The target is a bacterial ester cyclase, or possibly one domain of it: MPSTDLATLYRHYIDCLNRQDWANLVAFVDDQASHNGRPFGLAGYRAMLEQDFRDIPDLHFNIELLVCEPPHVASRLAFTCTPVGTFQGLPVNGRTVSFSENVFYEWRDGRITHVWSVIDKAAIEAQLMSPPAHSKSDIS

The starting binder is a nanobody, numbered sequentially along its chain: DVQLQESGGGLVQAGGSLRLSCAASGSISSLYQMGWWRQAPGKEREFVARINSSGTTLLADSVKGRFTISIDSAENTLALQMNRLKPEDTAVYYCFARRQTSYWGQGTQVTVSS

In silico complex, binder last:
């Protein structure tokens, strides 16, 4: 698969997540997919994502940087969202936080077979140690 | 750009009902999700309910069984039906929409008296 085709497929996958179109997740995730070494399969992968959207009701995946070298994708995802309780072991509890997730994917036959993900927990922790930011006048 | 305008807030006795509406500019079908958050004085803002583009809903545990969220595609509006209201539901209720960025309404006051 050419790298431009994989990049397009990845953007469709991210849109599927953002739409919470779980019935269509099978189009992108292998039945035996693993996530950070855990053999979740499609059912476990879906359950993880469903829980993420319950924990973070305004969750949205933004692709900040995308690198494709078939069969791999490396993506830096940017988030600004509001976890309703504990997130990453931190008491976020309704504060809006910004953080990144760096993710590597392996693809086979147009589907994700492996995911390796790291969330920038330190960025969240630093924000919780500061008073909530108050923008006087955000231009953009 | 999405502009959101809430309506339907007011004063109601405990046990009563209110229906909030949120009118959106532009097509709701282009949004990933819409929902309601609330904030009482001196408290952090609190998630209330969300509906995504496939029609699946999520409600906070504190309002499950009492509140219902829905979209009227013909009227391009989001609604929150609030039943069996309690004094603890007193707050400013904000309509929320998500595309690439977040859009918020100005809020509508709901006051529940004993």
């Amino acid at each position: 698969m050419p790298s431009t085709d994989l990049a397009t497929l990845y953007r469709h996958y991210i849109d599927c997540l953002n739409r919470q179109d779980w019935a269509n997740l099978v189009a992108f995730v292998d039945d035996q997919a693993s996530h950070n070494g855990r053999p979740f399969g499609l059912a476990g992968y879906r359950a993880m994502l469903e829980q993420d959207f319950r924990d973070i009701p305004d969750l949205h995946f933004n692709i900040e940087l995308l690198v494709c070298e078939p069969p791999h994708v490396a993506s830096r995802l940017a988030f600004t969202c509001t976890p309703v309780g504990t997130f990453q072991g931190l008491p976020v509890n309704g504060r809006t936080v910004s953080f990144s997730e760096n993710v590597f994917y392996e693809w086979r036959d147009g589907r994700i077979t492996h995911v390796w993900s790291v969330i920038d927990k330190a960025a969240i922790e630093a924000q919780l140690m500061s008073p909530p930011a108050h923008s006087k006048s955000d231009i953009s | 750009d999405v502009q959101l305008q809430e309506s339907g807030g007011g004063l109601v006795q405990a046990g009563g009902s209110l229906r909030l509406s949120c009118a959106a500019s532009g097509s709701i079908s282009s949004l990933y999700q819409m929902g309601w958050w609330r904030q009482a004085p001196g408290k952090e803002r609190e998630f209330v309910a969300r509906i995504n583009s496939s029609g699946t809903t999520l409600l906070a545990d504190s309002v499950k069984g009492r509140f219902t969220i829905s979209i009227d595609s013909a009227e391009n509006t989001l609604a929150l039906q609030m039943n069996r209201l309690k004094p603890e539901d007193t707050a400013v209720y904000y309509c929320f929409a998500r595309r690439q960025t977040s859009y918020w309404g100005q809020g509508t006051q709901v006051t529940v008296s004993s």

The site on the target centres on a loop running from Pro57 to His60. Around it lie helical Asp15, Asn18, Arg19, Phe53 and Arg54, strand residues Asn62 and Thr80, and loop residues including Gln20, Thr82 and Val84. All structures and changes in binding described here come from computation, not experiment. Each trial edits the running best, initially the starting binder.

What does changing arginine 50 to phenylalanine in CDR2 do?

Result: It is predicted to impair binding severely. Arg50 hydrogen-bonds to the backbone of target Phe53 and Pro57, which a phenyl ring cannot do. That loss may explain why the variant has no reliable placement on the target.

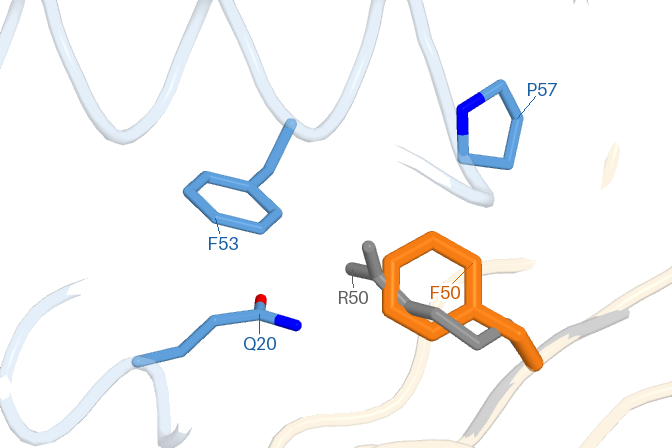
Arginine 50 to phenylalanine, overlaid on the earlier pose near target Gln20, Phe53 and Pro57, with the old side chain gray, the new orange and the target blue. Each close-up shows one of several predicted models, with close polar atoms joined by dashes; only those that persist from model to model count as bonds in the text.

What about arginine 50 to proline and serine 54 to histidine in CDR2, with arginine 98 to lysine in CDR3?

Result: The variant is predicted to bind far worse. Its position is uncertain. Ser54 has no stable contact to lose, but both arginines bond to target backbone, Arg98 at Asp58 and Thr80. Proline cannot donate hydrogen bonds and lysine offers fewer, though no single edit can be blamed.

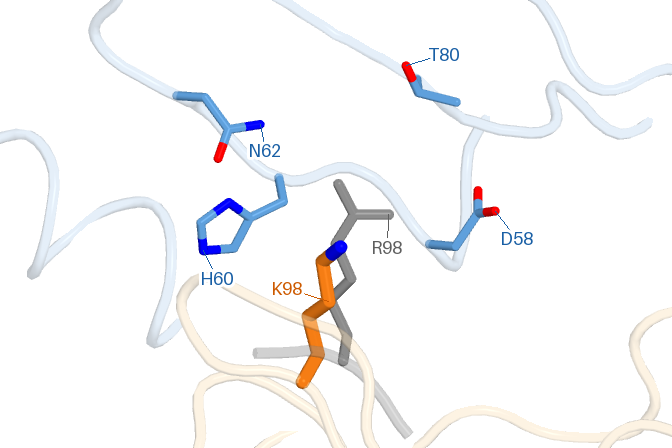
Arginine 98 to lysine, near target Asp58, His60, Asn62 and Thr80.

How does the binder fare with tyrosine 32 to serine in CDR1, arginine 50 to phenylalanine, and arginine 99 to threonine in CDR3?

Result: These edits are expected to reduce affinity greatly. No dependable complex emerges. Tyr32 bonds to target Asp15 and rests against Asn18, Arg19 and His60, a patch serine is too small to cover, while Arg99 only grazes His60. Phe50 is already damaging alone, so the other edits cannot be judged.

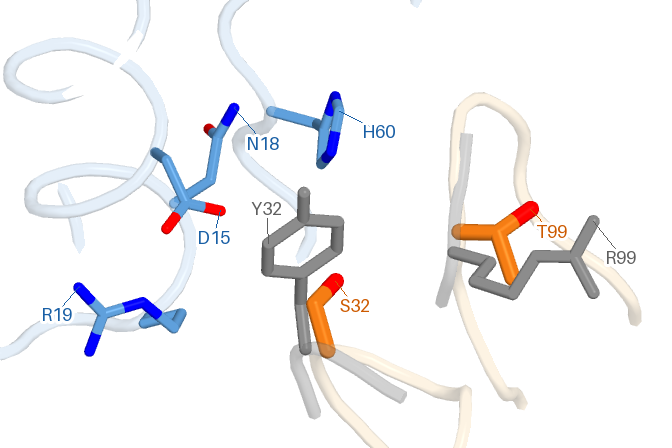
Tyrosine 32 to serine and arginine 99 to threonine, near target Asp15, Asn18, Arg19 and His60.

What follows from leucine 58 to valine in CDR2?

Result: The edit is predicted to impair binding sharply. The binder's Leu58 lies against target Arg54 and Pro57. Valine is shorter and branches nearer the backbone, so it may fit poorly, and the variant finds no convincing position.

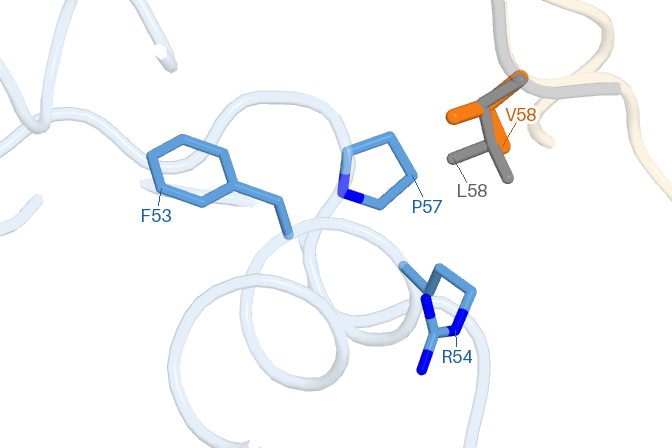
Leucine 58 to valine, near target Phe53, Arg54 and Pro57.

What is the effect of serine 54 to tyrosine?

Result: This variant is predicted to bind worse. Unlike serine, the tyrosine engages the target, touching Arg19 and Asp21 and hydrogen-bonding to the latter. However, binder Asn52 loses its bond to target Gln20, suggesting that the ring disturbs a more useful contact.

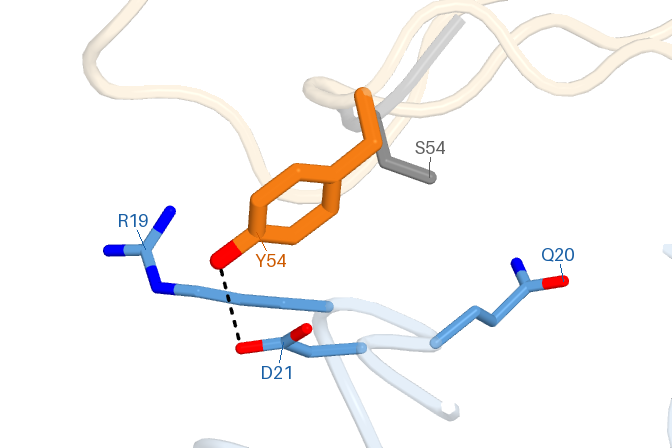
Serine 54 to tyrosine, near target Arg19, Gln20 and Asp21.

What happens with arginine 98 to asparagine, arginine 99 to tyrosine and glutamine 100 to aspartate, all in CDR3?

Result: Together they are predicted to improve binding, and the variant becomes the running best. Asn98 keeps the bond to target Asp58's backbone and the contact with His60, but drops the bond to Thr80. Tyr99 and Asp100, whose predecessors only brush the target, bond through their own backbones to His60 and Asn62. Binder Gln33 also gains a bond to target Gln20, and framework Trp37 reaches target Val84 and Gly94. The loop seems better seated, but the credit cannot be divided.

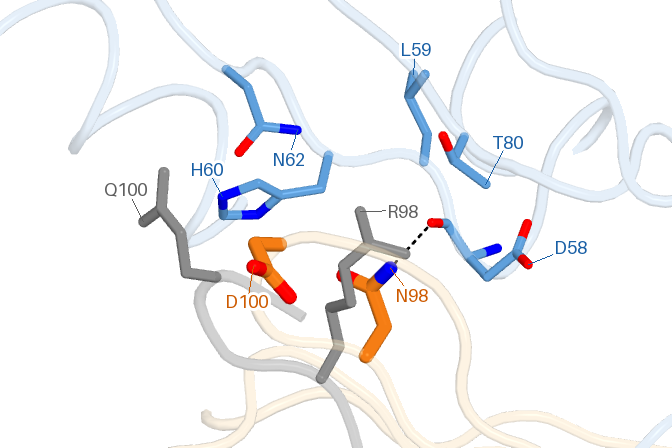
Arginine 98 to asparagine and glutamine 100 to aspartate, near target Asp58, Leu59, His60, Asn62 and Thr80.

What comes of tyrosine 99 to asparagine?

Result: It is expected to reduce affinity steeply. The binder can no longer be placed with confidence. Tyr99 bonds to target His60 through its backbone, which asparagine could also do, so the contacts do not explain the loss.

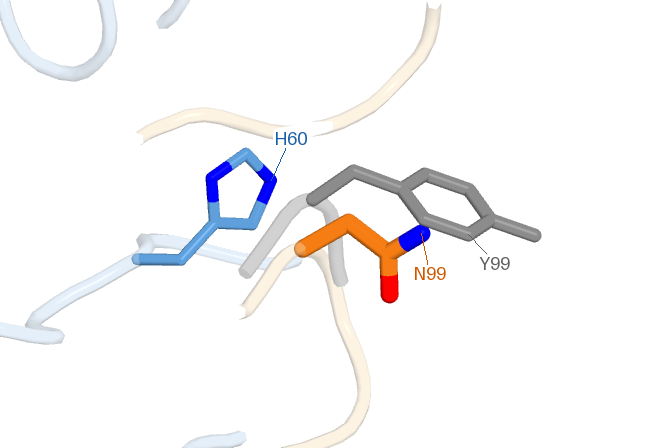
Tyrosine 99 to asparagine, overlaid on the earlier pose near target His60.

And tyrosine 99 to leucine?

Result: This too is predicted to bind far worse. The backbone bond to target His60 survives, but binder Gln33 loses contact with target Asp58, and binder Trp104 with target Thr82. The tyrosine ring may help shape CDR3 in a way neither replacement does.

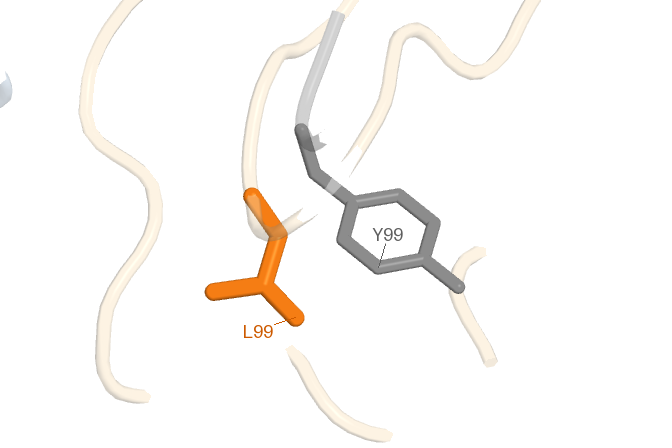
Tyrosine 99 to leucine, with no target residue near enough to draw.

What do glutamine 33 to tyrosine in CDR1, and threonine 101 to lysine and serine 102 to arginine in CDR3, bring?

Result: The set is predicted to impair binding. Tyr33 trades glutamine's bond to target Gln20 for one to Asp58's backbone. Arg102 makes a salt bridge with Asp58, where serine makes a hydrogen bond, and Lys101 loses a faint touch on Thr80. The binder shifts, and its Trp37 and Phe47 leave target Val84, which may outweigh the new bonds.

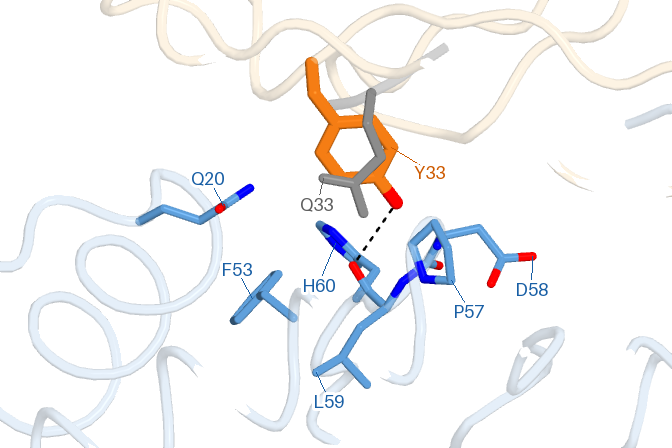
Glutamine 33 to tyrosine, near target Gln20, Phe53 and Pro57 to His60.

What about arginine 50 to lysine, leucine 58 to tryptophan and tyrosine 99 to glutamine?

Result: The combination is expected to reduce affinity. Lys50 still holds target Pro57 and adds a bond to Gln20, and Gln99 keeps the backbone bond to His60. Trp58, though, leaves target Arg54 and Pro57 for Gln20, and binder Gln33 loses target Asp58 and Leu59. A looser grip on the central loop is one plausible cause.

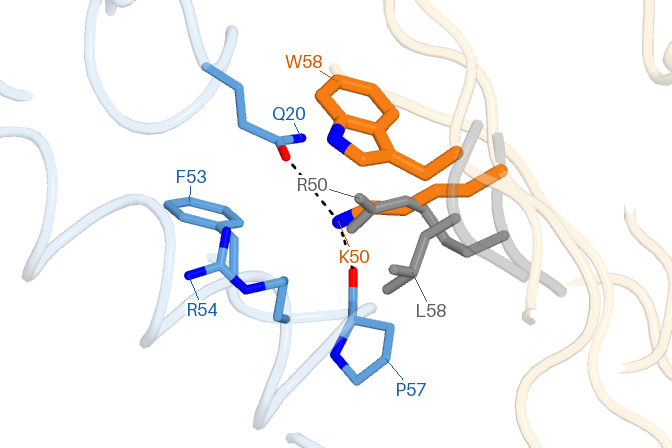
Arginine 50 to lysine and leucine 58 to tryptophan, near target Gln20, Phe53, Arg54 and Pro57.

How does leucine 58 to isoleucine compare?

Result: It is predicted to bind much worse. No credible bound arrangement appears. Isoleucine matches leucine in size but branches early, like valine, so the fit against target Arg54 and Pro57 seems to depend on shape.

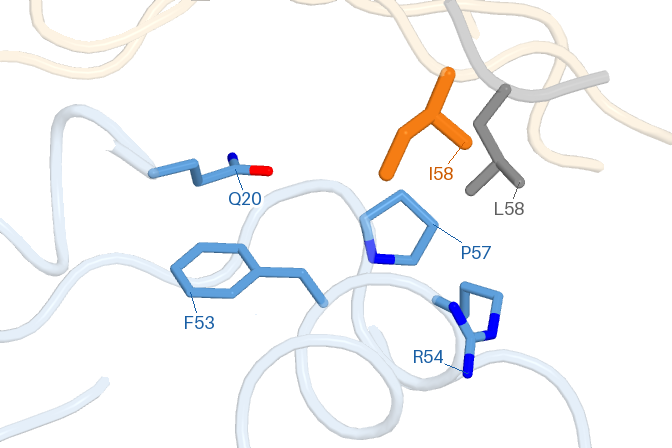
Leucine 58 to isoleucine, near target Gln20, Phe53, Arg54 and Pro57.

What follows from asparagine 98 to glutamine, threonine 101 to isoleucine and serine 102 to aspartate?

Result: These edits are predicted to impair binding heavily. Gln98 adds a bond to target His60, while Ile101 makes no lasting contact. Asp102 replaces serine's hydrogen bond to target Asp58 with a nearby negative charge, and binder Gln33 and Arg50 lose backbone bonds to that loop. Repulsion is a likely contributor, though it is not tested alone.

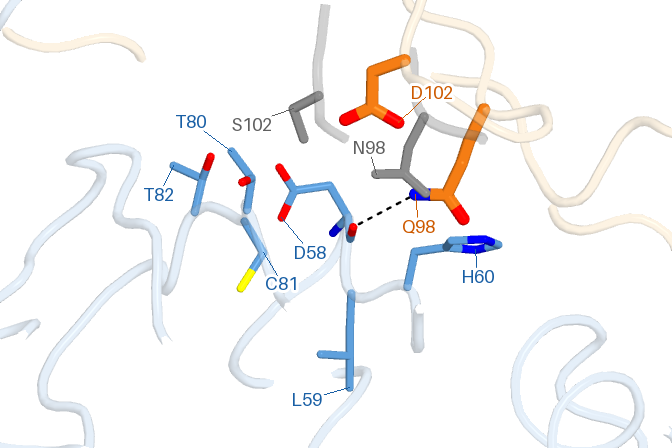
Asparagine 98 to glutamine and serine 102 to aspartate, near target Asp58 to His60 and Thr80 to Thr82.

What does tyrosine 32 to leucine do?

Result: A large loss of affinity is expected. Tyrosine lies against target Asn18, Arg19 and His60, whereas leucine only skims Asn18 and His60. A broad, flat ring probably suits this patch better.

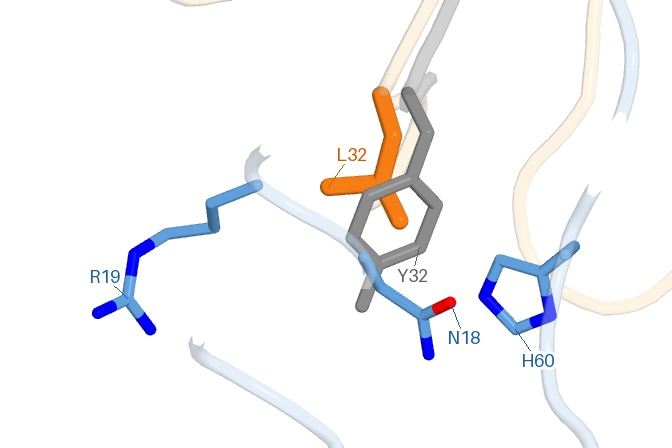
Tyrosine 32 to leucine, near target Asn18, Arg19 and His60.

What is the effect of glutamine 33 to asparagine?

Result: The variant is predicted to bind better, and becomes the running best. The shorter amide keeps the bond to target Gln20 and the contact with Asp58, giving up the bond to Leu59's backbone. Binder Ser54 gains a bond to target Arg19's backbone, perhaps because the smaller residue lets CDR2 settle closer.

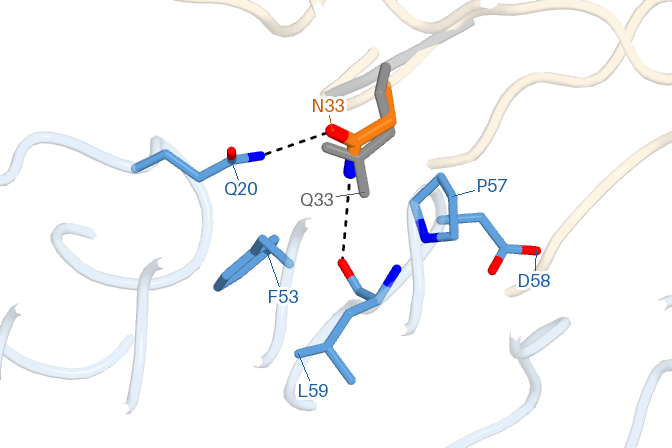
Glutamine 33 to asparagine, near target Gln20, Phe53 and Pro57 to Leu59.

What happens with asparagine 98 to phenylalanine?

Result: It is predicted to impair binding greatly. Asn98 sits against target Asp58 and bonds to its backbone. Phenylalanine cannot supply that bond and may crowd the spot, and the variant's placement is unreliable.

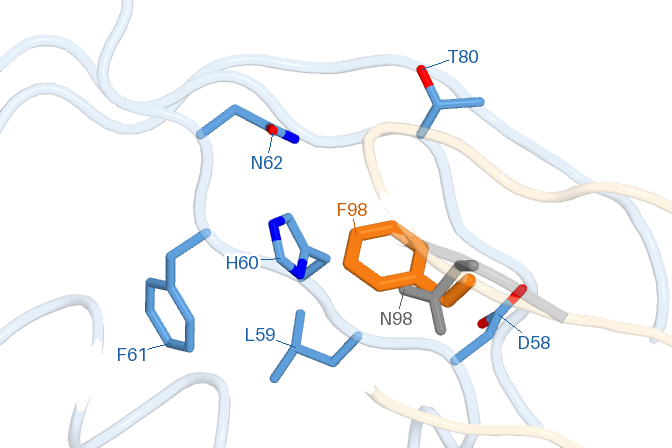
Asparagine 98 to phenylalanine, overlaid on the earlier pose near target Asp58 to Asn62 and Thr80.

What comes of arginine 50 to valine, aspartate 100 to serine and serine 102 to lysine?

Result: This variant is predicted to bind far worse. It has no trustworthy pose. The edits remove side chains that bond to target Phe53, Pro57 and Asp58, while Asp100 reaches Asn62 through its backbone. Valine's inability to hydrogen-bond fits the earlier pattern at binder position 50, but the effects are entangled.

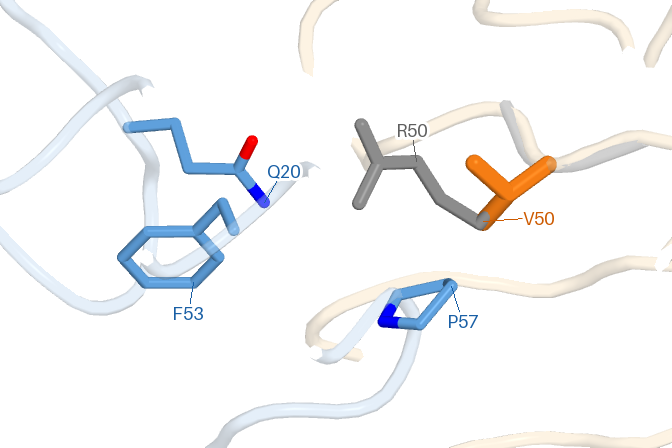
Arginine 50 to valine, overlaid on the earlier pose near target Gln20, Phe53 and Pro57.

How does the binder fare with tyrosine 32 to arginine, serine 53 to aspartate in CDR2, and threonine 101 to arginine?

Result: The edits are expected to reduce affinity sharply. How the variant sits is unclear. Arg32 would replace the ring beside target Arg19 with a like charge, Asp53 alters a marginal contact with Arg19, and Arg101 adds bulk where threonine meets target Thr80. Any of these could contribute.

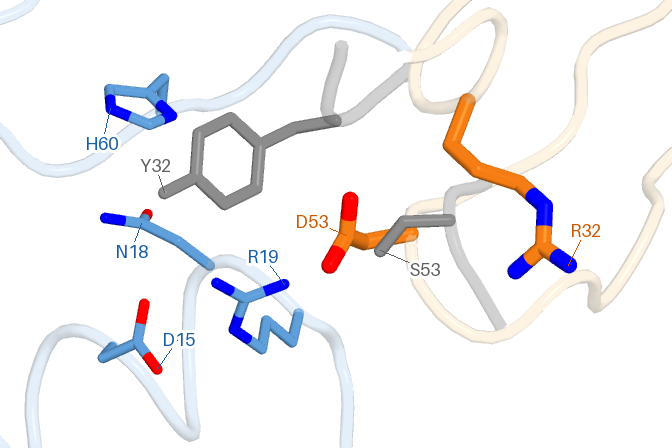
Tyrosine 32 to arginine and serine 53 to aspartate, overlaid on the earlier pose near target Asp15, Asn18, Arg19 and His60.

The overall best design carries glutamine 33 to asparagine, arginine 98 to asparagine, arginine 99 to tyrosine and glutamine 100 to aspartate. It is predicted, with a confidently modelled interface, to bind far better than the start: DVQLQESGGGLVQAGGSLRLSCAASGSISSLYNMGWWRQAPGKEREFVARINSSGTTLLADSVKGRFTISIDSAENTLALQMNRLKPEDTAVYYCFANYDTSYWGQGTQVTVSS

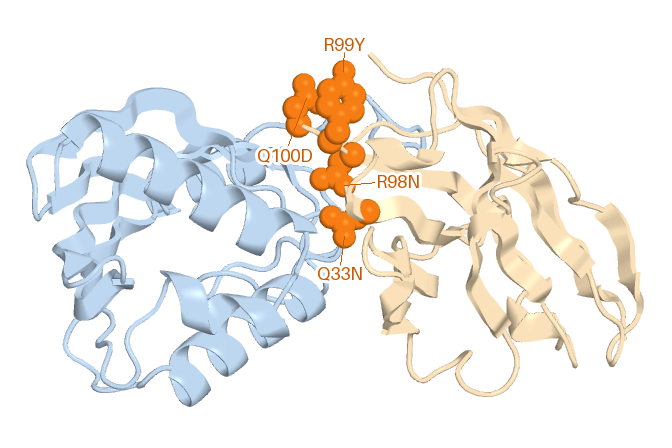
The final complex, with the target pale blue, the binder pale orange and the side chains changed from the start as orange spheres.

The predictions favor a binder that grips the target's Pro57 to His60 loop, largely through backbone hydrogen bonds. They favor a long donor, Arg50, for the backbone of target Phe53 and Pro57, and compact polar residues, Asn33, Asn98 and Ser102, around target Asp58. Binder Tyr99 and Asp100 bond through their backbones to target His60 and Asn62, with the ring at 99 apparently mattering indirectly. Binder Tyr32 covers target Asn18, Arg19 and His60, binder Leu58 fits target Arg54 and Pro57, and framework Trp37 and Phe47 cover target Val84. The predictions disfavor nonpolar residues at binder position 50, phenylalanine at 98, early branching at 58, tyrosine at 54, loss of either ring at 32 or 99, and probably a negative charge at 102.